A surface that mixes hydrocarbon with charge poses a double problem for a binder. Nonpolar side chains must be covered by something of matching shape, while carboxylates and backbone groups that lose their water need new partners. The site considered here, on the PqqA binding protein of Klebsiella pneumoniae, presents such a mixture, mostly on helices and loops.

The target sequence is: MQKTSIVAFRRGYRLQWEAAQESHVILYPEGMAKLNETAAAILELVDGRRDVAAIIAMLNERFPEAGGVDDDVIEFLQIACQQKWITCREPE

The starting design, a helical minibinder of 88 residues, is: SIEYLIFRLEKLVTALKTAIRILGDRPDLQRQIRKFLREAQEILEAVESGEMSEADGLRRMKRLKRRVRRFFRKNNITDPEVYVYLLF

Modelled complex:
């Protein structure tokens, strides 16, 4: 996973607010996965057009008290990719 | 804020406890993770007591998280249940 990677949800996967859970979830054909606030904040910025660097910059602005979120975001997106929630591609 | 740092440290403690639970048949991995857990709890206690500043607590937490992630990667510990607690 590079900061230049573009990330998108895999087909059939989406982020949704679930009132009964009082949280965001990842919905997919076989079920769903509950997210905490931070995981949801990262995945809300995944749109198939932003690269990882842009996602990090937006989250650093939103969460200045976190003191830099680069490592957290990169590692989480890599795990999300391994779990097949998202795909990544390199720009041309 | 110091309250946010305490919250993040509590999440790190939870991640490490969860990893120990998941790795029930791997006492070698559990042993190292218990060392990480002890270090996380020491940072948390020092921050809660005011013995350690917020800036120092943040620095030490981030260094510990980096070591934890490196260890998890080396040993293929990839469960999302654990990793969401490592976030900011």
């Amino acid at each position: 996973m590079q900061k230049t990677s573009i990330v998108a949800f895999r087909r059939g996967y989406r982020l949704q607010w679930e009132a009964a859970q009082e949280s965001h979830v990842i919905l997919y054909p076989e079920g769903m996965a509950k997210l905490n606030e931070t995981a949801a904040a990262i995945l809300e910025l995944v749109d198939g057009r932003r690269d990882v660097a842009a996602i990090i910059a937006m989250l650093n602005e939103r969460f200045p008290e976190a003191g830099g979120v680069d490592d957290d975001v990169i590692e989480f997106l890599q795990i999300a990719c391994q779990q097949k929630w998202i795909t990544c591609r390199e720009p041309e | 804020s110091i309250e946010y740092l305490i919250f993040r440290l509590e999440k790190l403690v939870t991640a490490l406890k969860t990893a120990i639970r998941i790795l029930g048949d791997r006492p070698d991995l559990q042993r190292q993770i218990r060392k990480f857990l002890r270090e996380a709890q020491e940072i948390l206690e020092a921050v809660e007591s005011g013995e350690m500043s917020e800036a120092d607590g943040l620095r030490r937490m981030k260094r510990l998280k980096r070591r934890v992630r490196r260890f998890f990667r080396k040993n293929n510990i990839t469960d999302p249940e654990v990793y969401v607690y490592l976030l900011f």

None of these binders has been made or assayed, so every structure and every effect on binding is a prediction. Each mutant is built from the incumbent, the best design so far, and compared with it.

In the starting model, binder helix 1 lies against target E65 and A66, and helix 3 directs basic side chains toward target D72 and E75. Helix 4 and the tail that follows it cover a largely nonpolar region that includes target I42, F63, F76 and I79.

The first mutant carries F88Q. The binder's terminal phenylalanine rests against target T38, I42, L59, F63, A66, V69 and D72, and its backbone hydrogen-bonds to T38 and D72. The modelled interface deteriorates severely, and the starting design is kept. The mutant cannot be placed on the target with confidence, plausibly because a polar amide is a poor replacement for a ring in so nonpolar a pocket.

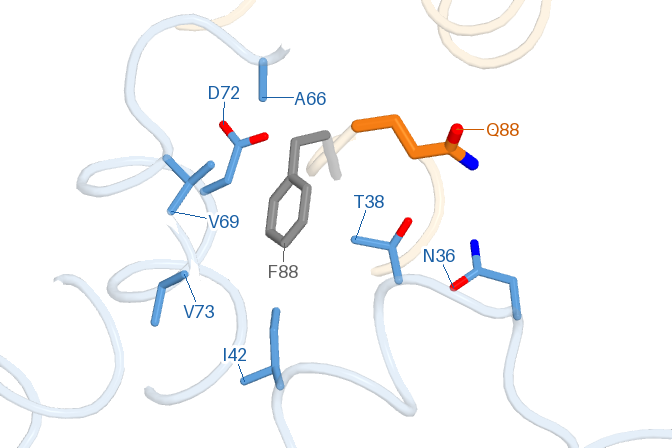
F88Q is laid onto the earlier design's pose, with the old side chain in gray, the new one in orange and target residues, including T38, I42 and V69, in blue. In every panel, a dashed line is a polar contact in that particular model; some don't hold up in repeat predictions, and the text doesn't count them.

The next substitution is V84Q, in helix 4, where valine touches target N36 and forms a backbone hydrogen bond with it. The change is predicted to be beneficial, and this mutant becomes the incumbent. Glutamine retains that bond, adds hydrogen bonds to the backbone of target K34 and N36, and lies against L35, N36 and A39. Binder P80 also gains contact with target I79. The longer side chain probably helps by reaching main-chain groups for which valine has no polar partner to offer.

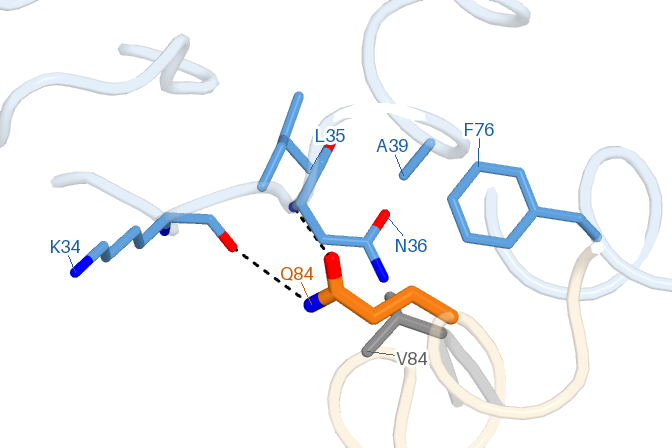
V84Q is shown with target K34, L35, N36, A39 and F76.

E10R reverses the charge of a helix 1 residue that has no persistent contact with the target. The predicted effect is neutral, and the substitution is not retained. Arginine likewise finds no partner, and a backbone hydrogen bond from binder S1 to target E65 disappears at no evident cost. The position appears too remote for its charge to matter much.

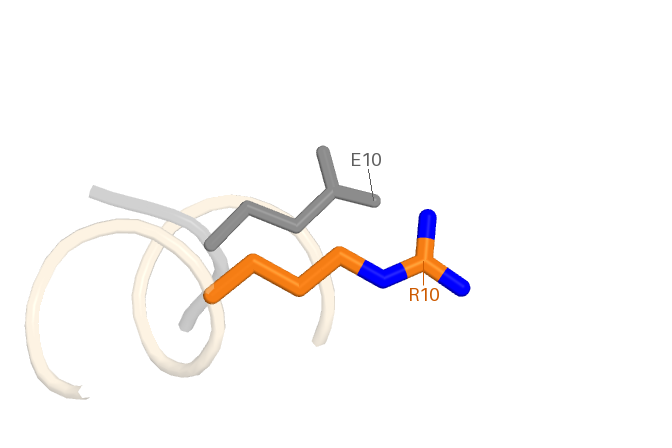
E10R is shown with no target residue near enough to draw.

F88K puts lysine in place of the ring that sits among target I42, L59, F63 and V69. It is predicted to be strongly deleterious, so the incumbent stands. No reliable binding geometry emerges. Lysine has a long hydrocarbon stem, but it lacks the breadth of a ring, and burying its charged tip would presumably be costly.

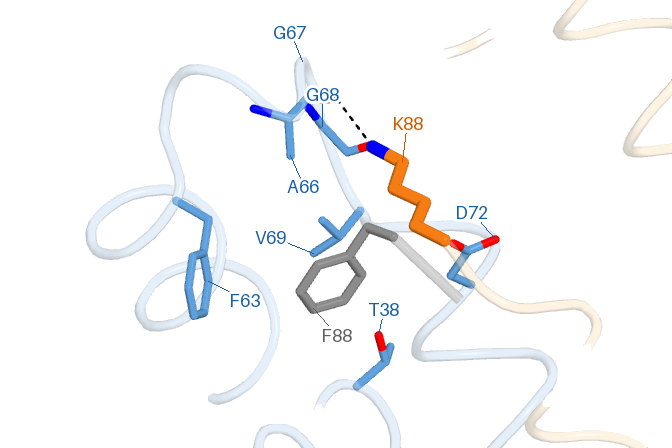
F88K is shown with nearby target residues, including T38, F63, V69 and D72.

F88Q is now made in the background containing Q84, where the phenylalanine has the same pocket contacts as at the start. Again the modelled interface deteriorates sharply, and the mutant is set aside. Its placement is uncertain, which suggests that the hydrogen bonds of binder Q84 cannot make up for the missing ring.

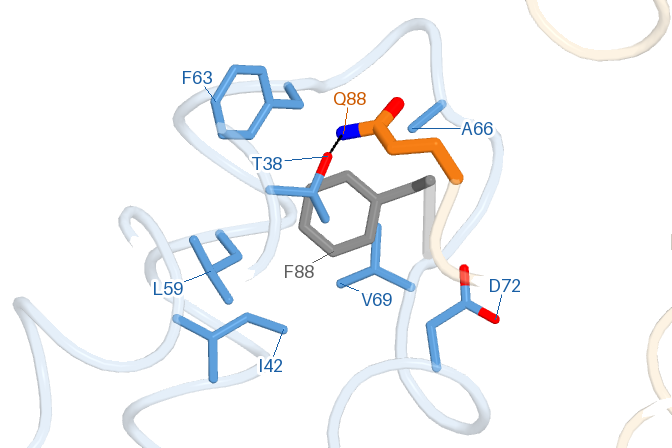
F88Q is shown among target T38, I42, L59, F63, A66, V69 and D72.

In F88E, an acid replaces the same ring, whose neighbors include target D72 as well as the nonpolar pocket lining. The prediction is strongly deleterious, and phenylalanine stays. The model offers no dependable pose from which to read contacts. Repulsion from D72 may contribute, but since neutral, positive and negative polar residues all fare badly, loss of the ring's packing is the simpler explanation.

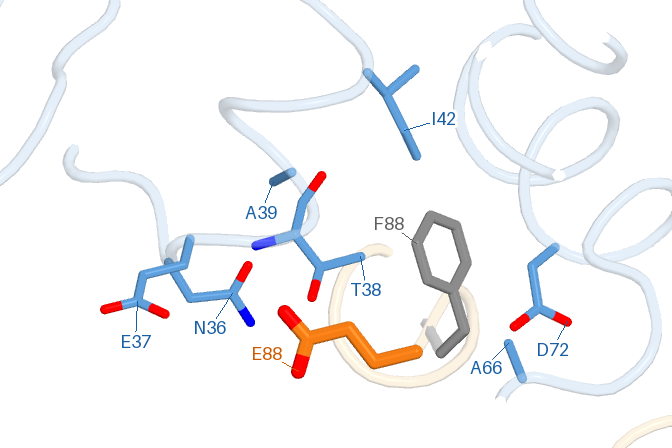
F88E is superimposed on the earlier design's pose, near target residues including T38, I42, A66 and D72.

Y85L alters a helix 4 tyrosine that only grazes target N36. The modelled interface improves greatly, and the new incumbent carries both V84Q and Y85L. Leucine is just as marginal a contact for N36. Elsewhere, binder Q84 gains contact with target F76, and the backbone bond from binder S1 to target E65 is lost. These small shifts do not account for so large a gain. Leucine favors helices more than tyrosine does and may steady helix 4, but that is conjecture.

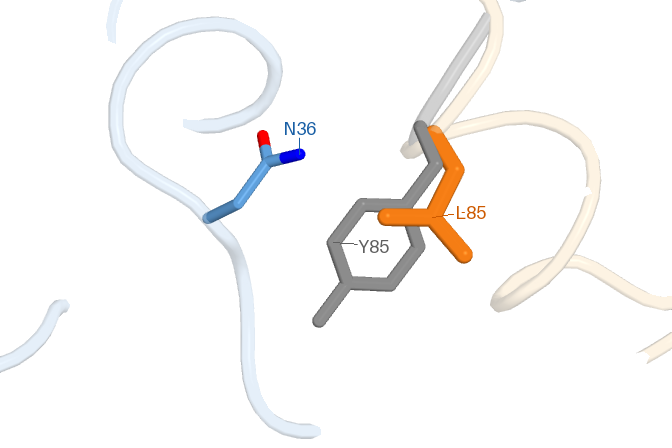
Y85L is shown beside target N36.

L87M changes a tail leucine that nestles against target T38, A39, I42, D72 and F76. This substitution is predicted to be highly deleterious and is dropped. Methionine touches the very same residues, so the identity of its partners cannot explain the result. Branched leucine may fit the space more closely, or the more flexible methionine may lose more entropy on being held still.

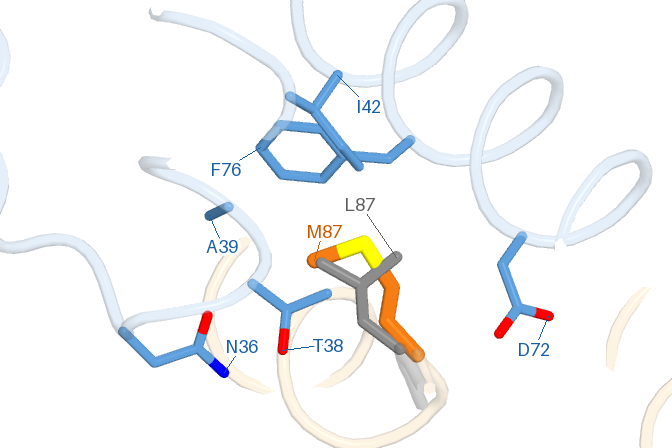
L87M is shown with target N36, T38, A39, I42, D72 and F76.

In helix 3, R69A shortens an arginine that lies across target D72 and E75 and forms a salt bridge with D72. The modelled interface deteriorates, leaving the incumbent in place. Alanine touches only E75. Binder Q84 loses target F76, and binder F88 loses target I42 and A66, while binder R8, L58 and T78 gain contacts with target G68, G67 and Q83, respectively. Removing the side chain that engages D72 seems to let the binder settle into a less favorable position.

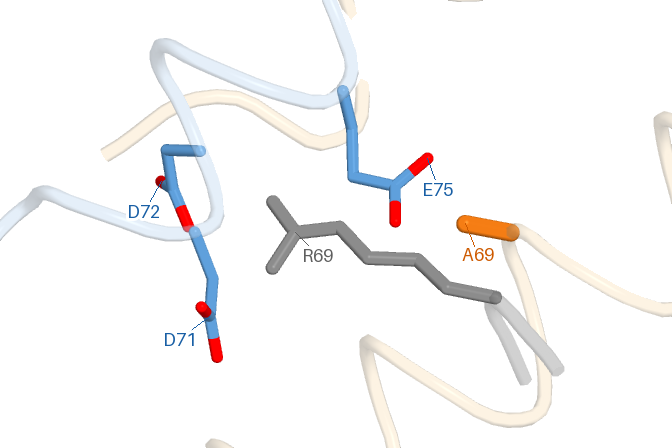
R69A is shown with target D71, D72 and E75.

R66H, a turn away on the same helix, replaces an arginine that makes only glancing contact with target D71. The modelled interface is essentially unchanged, and arginine is kept. Histidine makes no lasting contact with the target, implying that the interaction with D71 contributes little in this background.

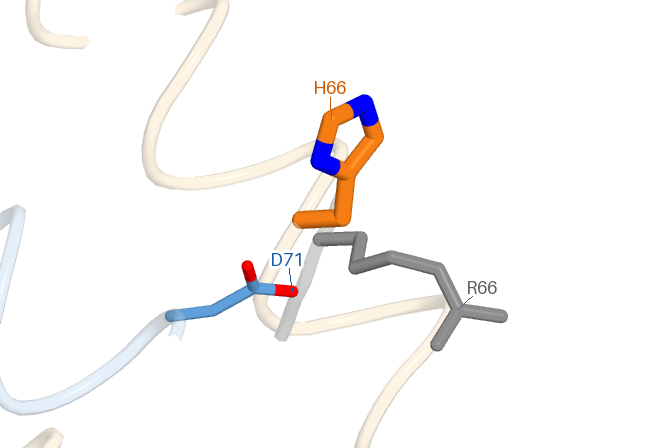
R66H is shown near target D71.

K65F exchanges a helix 3 lysine, which forms a salt bridge with target D72, for an aromatic residue. The exchange is predicted to be deleterious and is not carried forward. Phenylalanine finds no stable partner. Hydrogen bonds to the target backbone also vanish, from binder R8 to A66 and from binder K62 to G67 and G68, although binder S1 gains one to target E65. The salt bridge may therefore help hold the binder against this target segment.

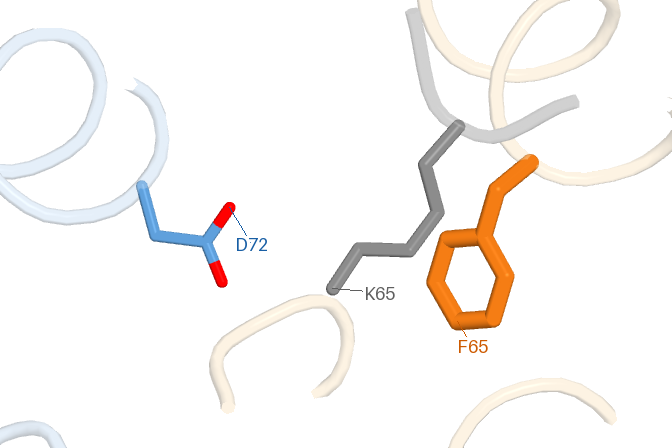
K65F is shown with target D72.

R69Y places tyrosine where arginine spans target D72 and E75 and pairs with the charge of D72. The modelled interface improves, and R69Y joins V84Q and Y85L in the incumbent. Tyrosine lies against both acids and donates a hydrogen bond to D72. Taken with the alanine mutant, this suggests that the position needs bulk and a polar partner for D72, and that a positive charge is dispensable.

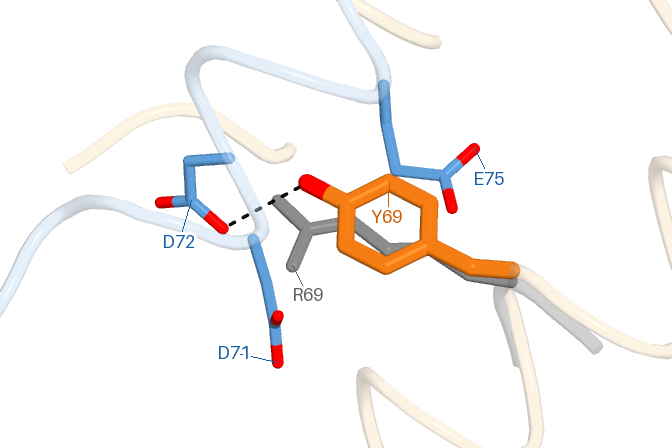
R69Y is shown alongside target D71, D72 and E75.

F88L substitutes an aliphatic side chain for the terminal ring, which in this incumbent contacts target T38, I42, F63, A66, V69 and D72. A large deterioration of the modelled interface follows, and the mutant is discarded. Leucine still reaches T38, F63 and V69 and keeps the backbone bond to D72, but it gives up the other packing and the bond to T38. New contacts of binder S1 with target E65 and binder R66 with target D71 do not compensate. Hydrophobic character alone is apparently insufficient if the pocket is underfilled.

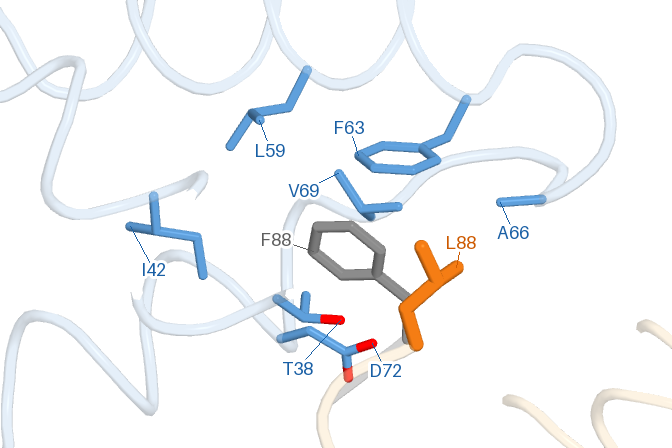
F88L is shown among target T38, I42, L59, F63, A66, V69 and D72.

L86Y enlarges a helix 4 leucine that scarcely reaches target D72. It is predicted to be strongly deleterious, and leucine remains. The tyrosine hydrogen-bonds to target E37 and rests on T38, binder Y69 and R73 gain contact with target I79, and binder N76 bonds to target Q82. However, binder Y69 loses its bond to target D72, and binder T78 and P80 part from target I79 and Q83, respectively. The added bulk probably shifts the binder, trading established contacts for less useful ones.

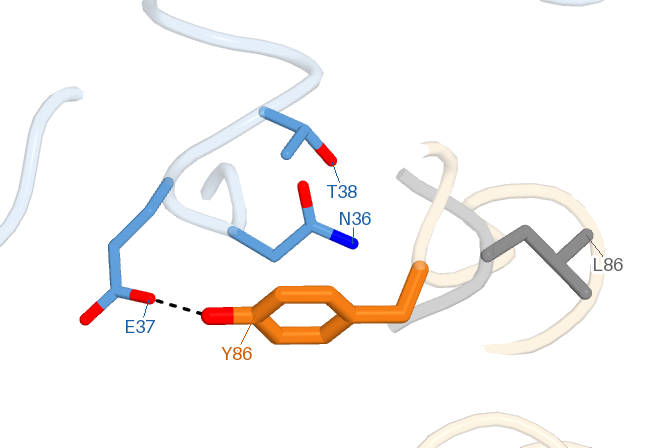
L86Y is shown with the old binder laid onto the new pose, beside target N36, E37 and T38.

F88I introduces a β-branched residue where the ring meets target I42, F63, V69 and their neighbors. The modelled interface deteriorates greatly, and the incumbent is unchanged. Isoleucine maintains no consistent contact with the target. With its bulk close to the backbone, it may be unable to reach the space that phenylalanine occupies.

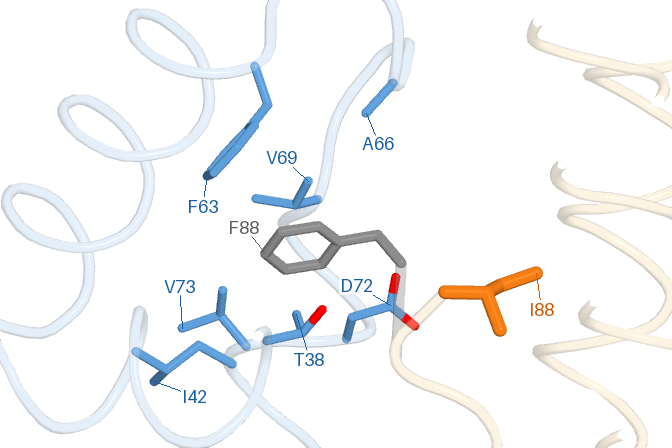
F88I is shown with target residues including T38, I42, F63, V69 and V73.

F88M puts a flexible thioether in place of the same ring, between target T38, I42, F63, A66, V69 and D72. The substitution is predicted to be severely deleterious and is rejected. Like leucine, methionine keeps only the packing against T38, F63 and V69 and the backbone bond to D72. Binder K62 also loses its bond to target G68, and binder T78 its contact with target I79. Length, it seems, cannot replace a broad, flat ring.

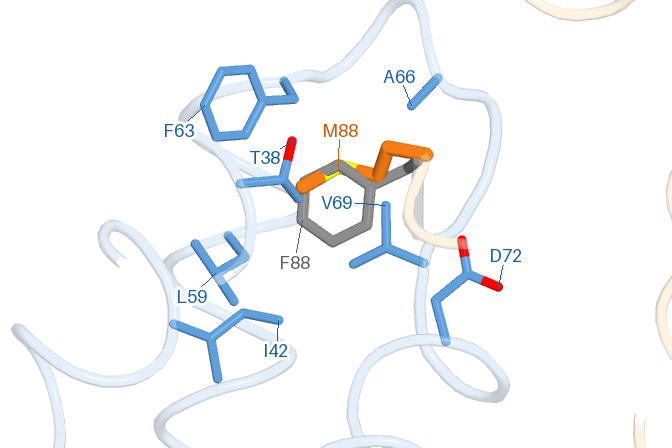
F88M is shown surrounded by target T38, I42, L59, F63, A66, V69 and D72.

The best design overall combines R69Y, V84Q and Y85L. Its interface is modelled with confidence and is predicted to be far better than that of the starting design.

Its sequence is: SIEYLIFRLEKLVTALKTAIRILGDRPDLQRQIRKFLREAQEILEAVESGEMSEADGLRRMKRLKRRVYRFFRKNNITDPEVYQLLLF

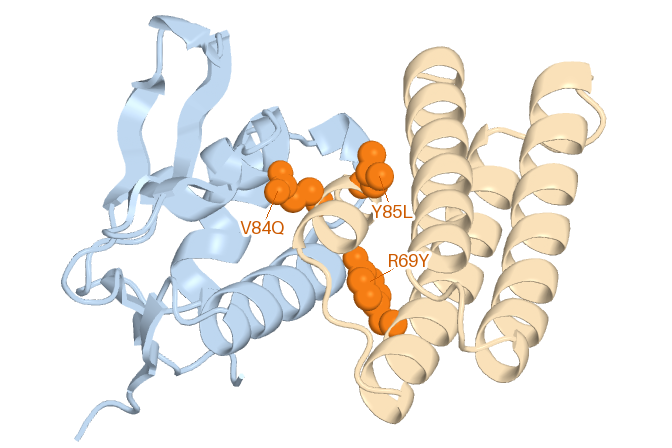
The whole final complex is shown with the target in pale blue, the binder in pale orange and the side chains that differ from the start as orange spheres.

The predictions favor, above all, a closely fitted nonpolar tail. Binder F88 fills the pocket formed by target T38, I42, F63, A66 and V69, and every replacement examined, whether polar, charged or aliphatic, is heavily penalized. Binder L87 covers target A39, I42 and F76, where even methionine is a poor substitute. In helix 4, the models prefer glutamine at position 84, which can hydrogen-bond to the target backbone at K34 and N36. They also prefer leucine to tyrosine at positions 85 and 86, although neither leucine makes much direct contact.

Along the acidic face, the predictions favor a lysine at binder position 65 to pair with target D72, and a large hydrogen-bond donor at position 69, with tyrosine ahead of arginine. Binder Y4, R8, K62, R73, T78, P80 and Y83 also line the interface, though their individual contributions are untested. Positions 10 and 66 tolerate the changes examined, even though binder R66 forms a salt bridge with target D71 in the final model. The changes to avoid are those that reshape the tail's nonpolar side chains, deprive target D72 of a partner, or add bulk at the edge at the expense of existing contacts.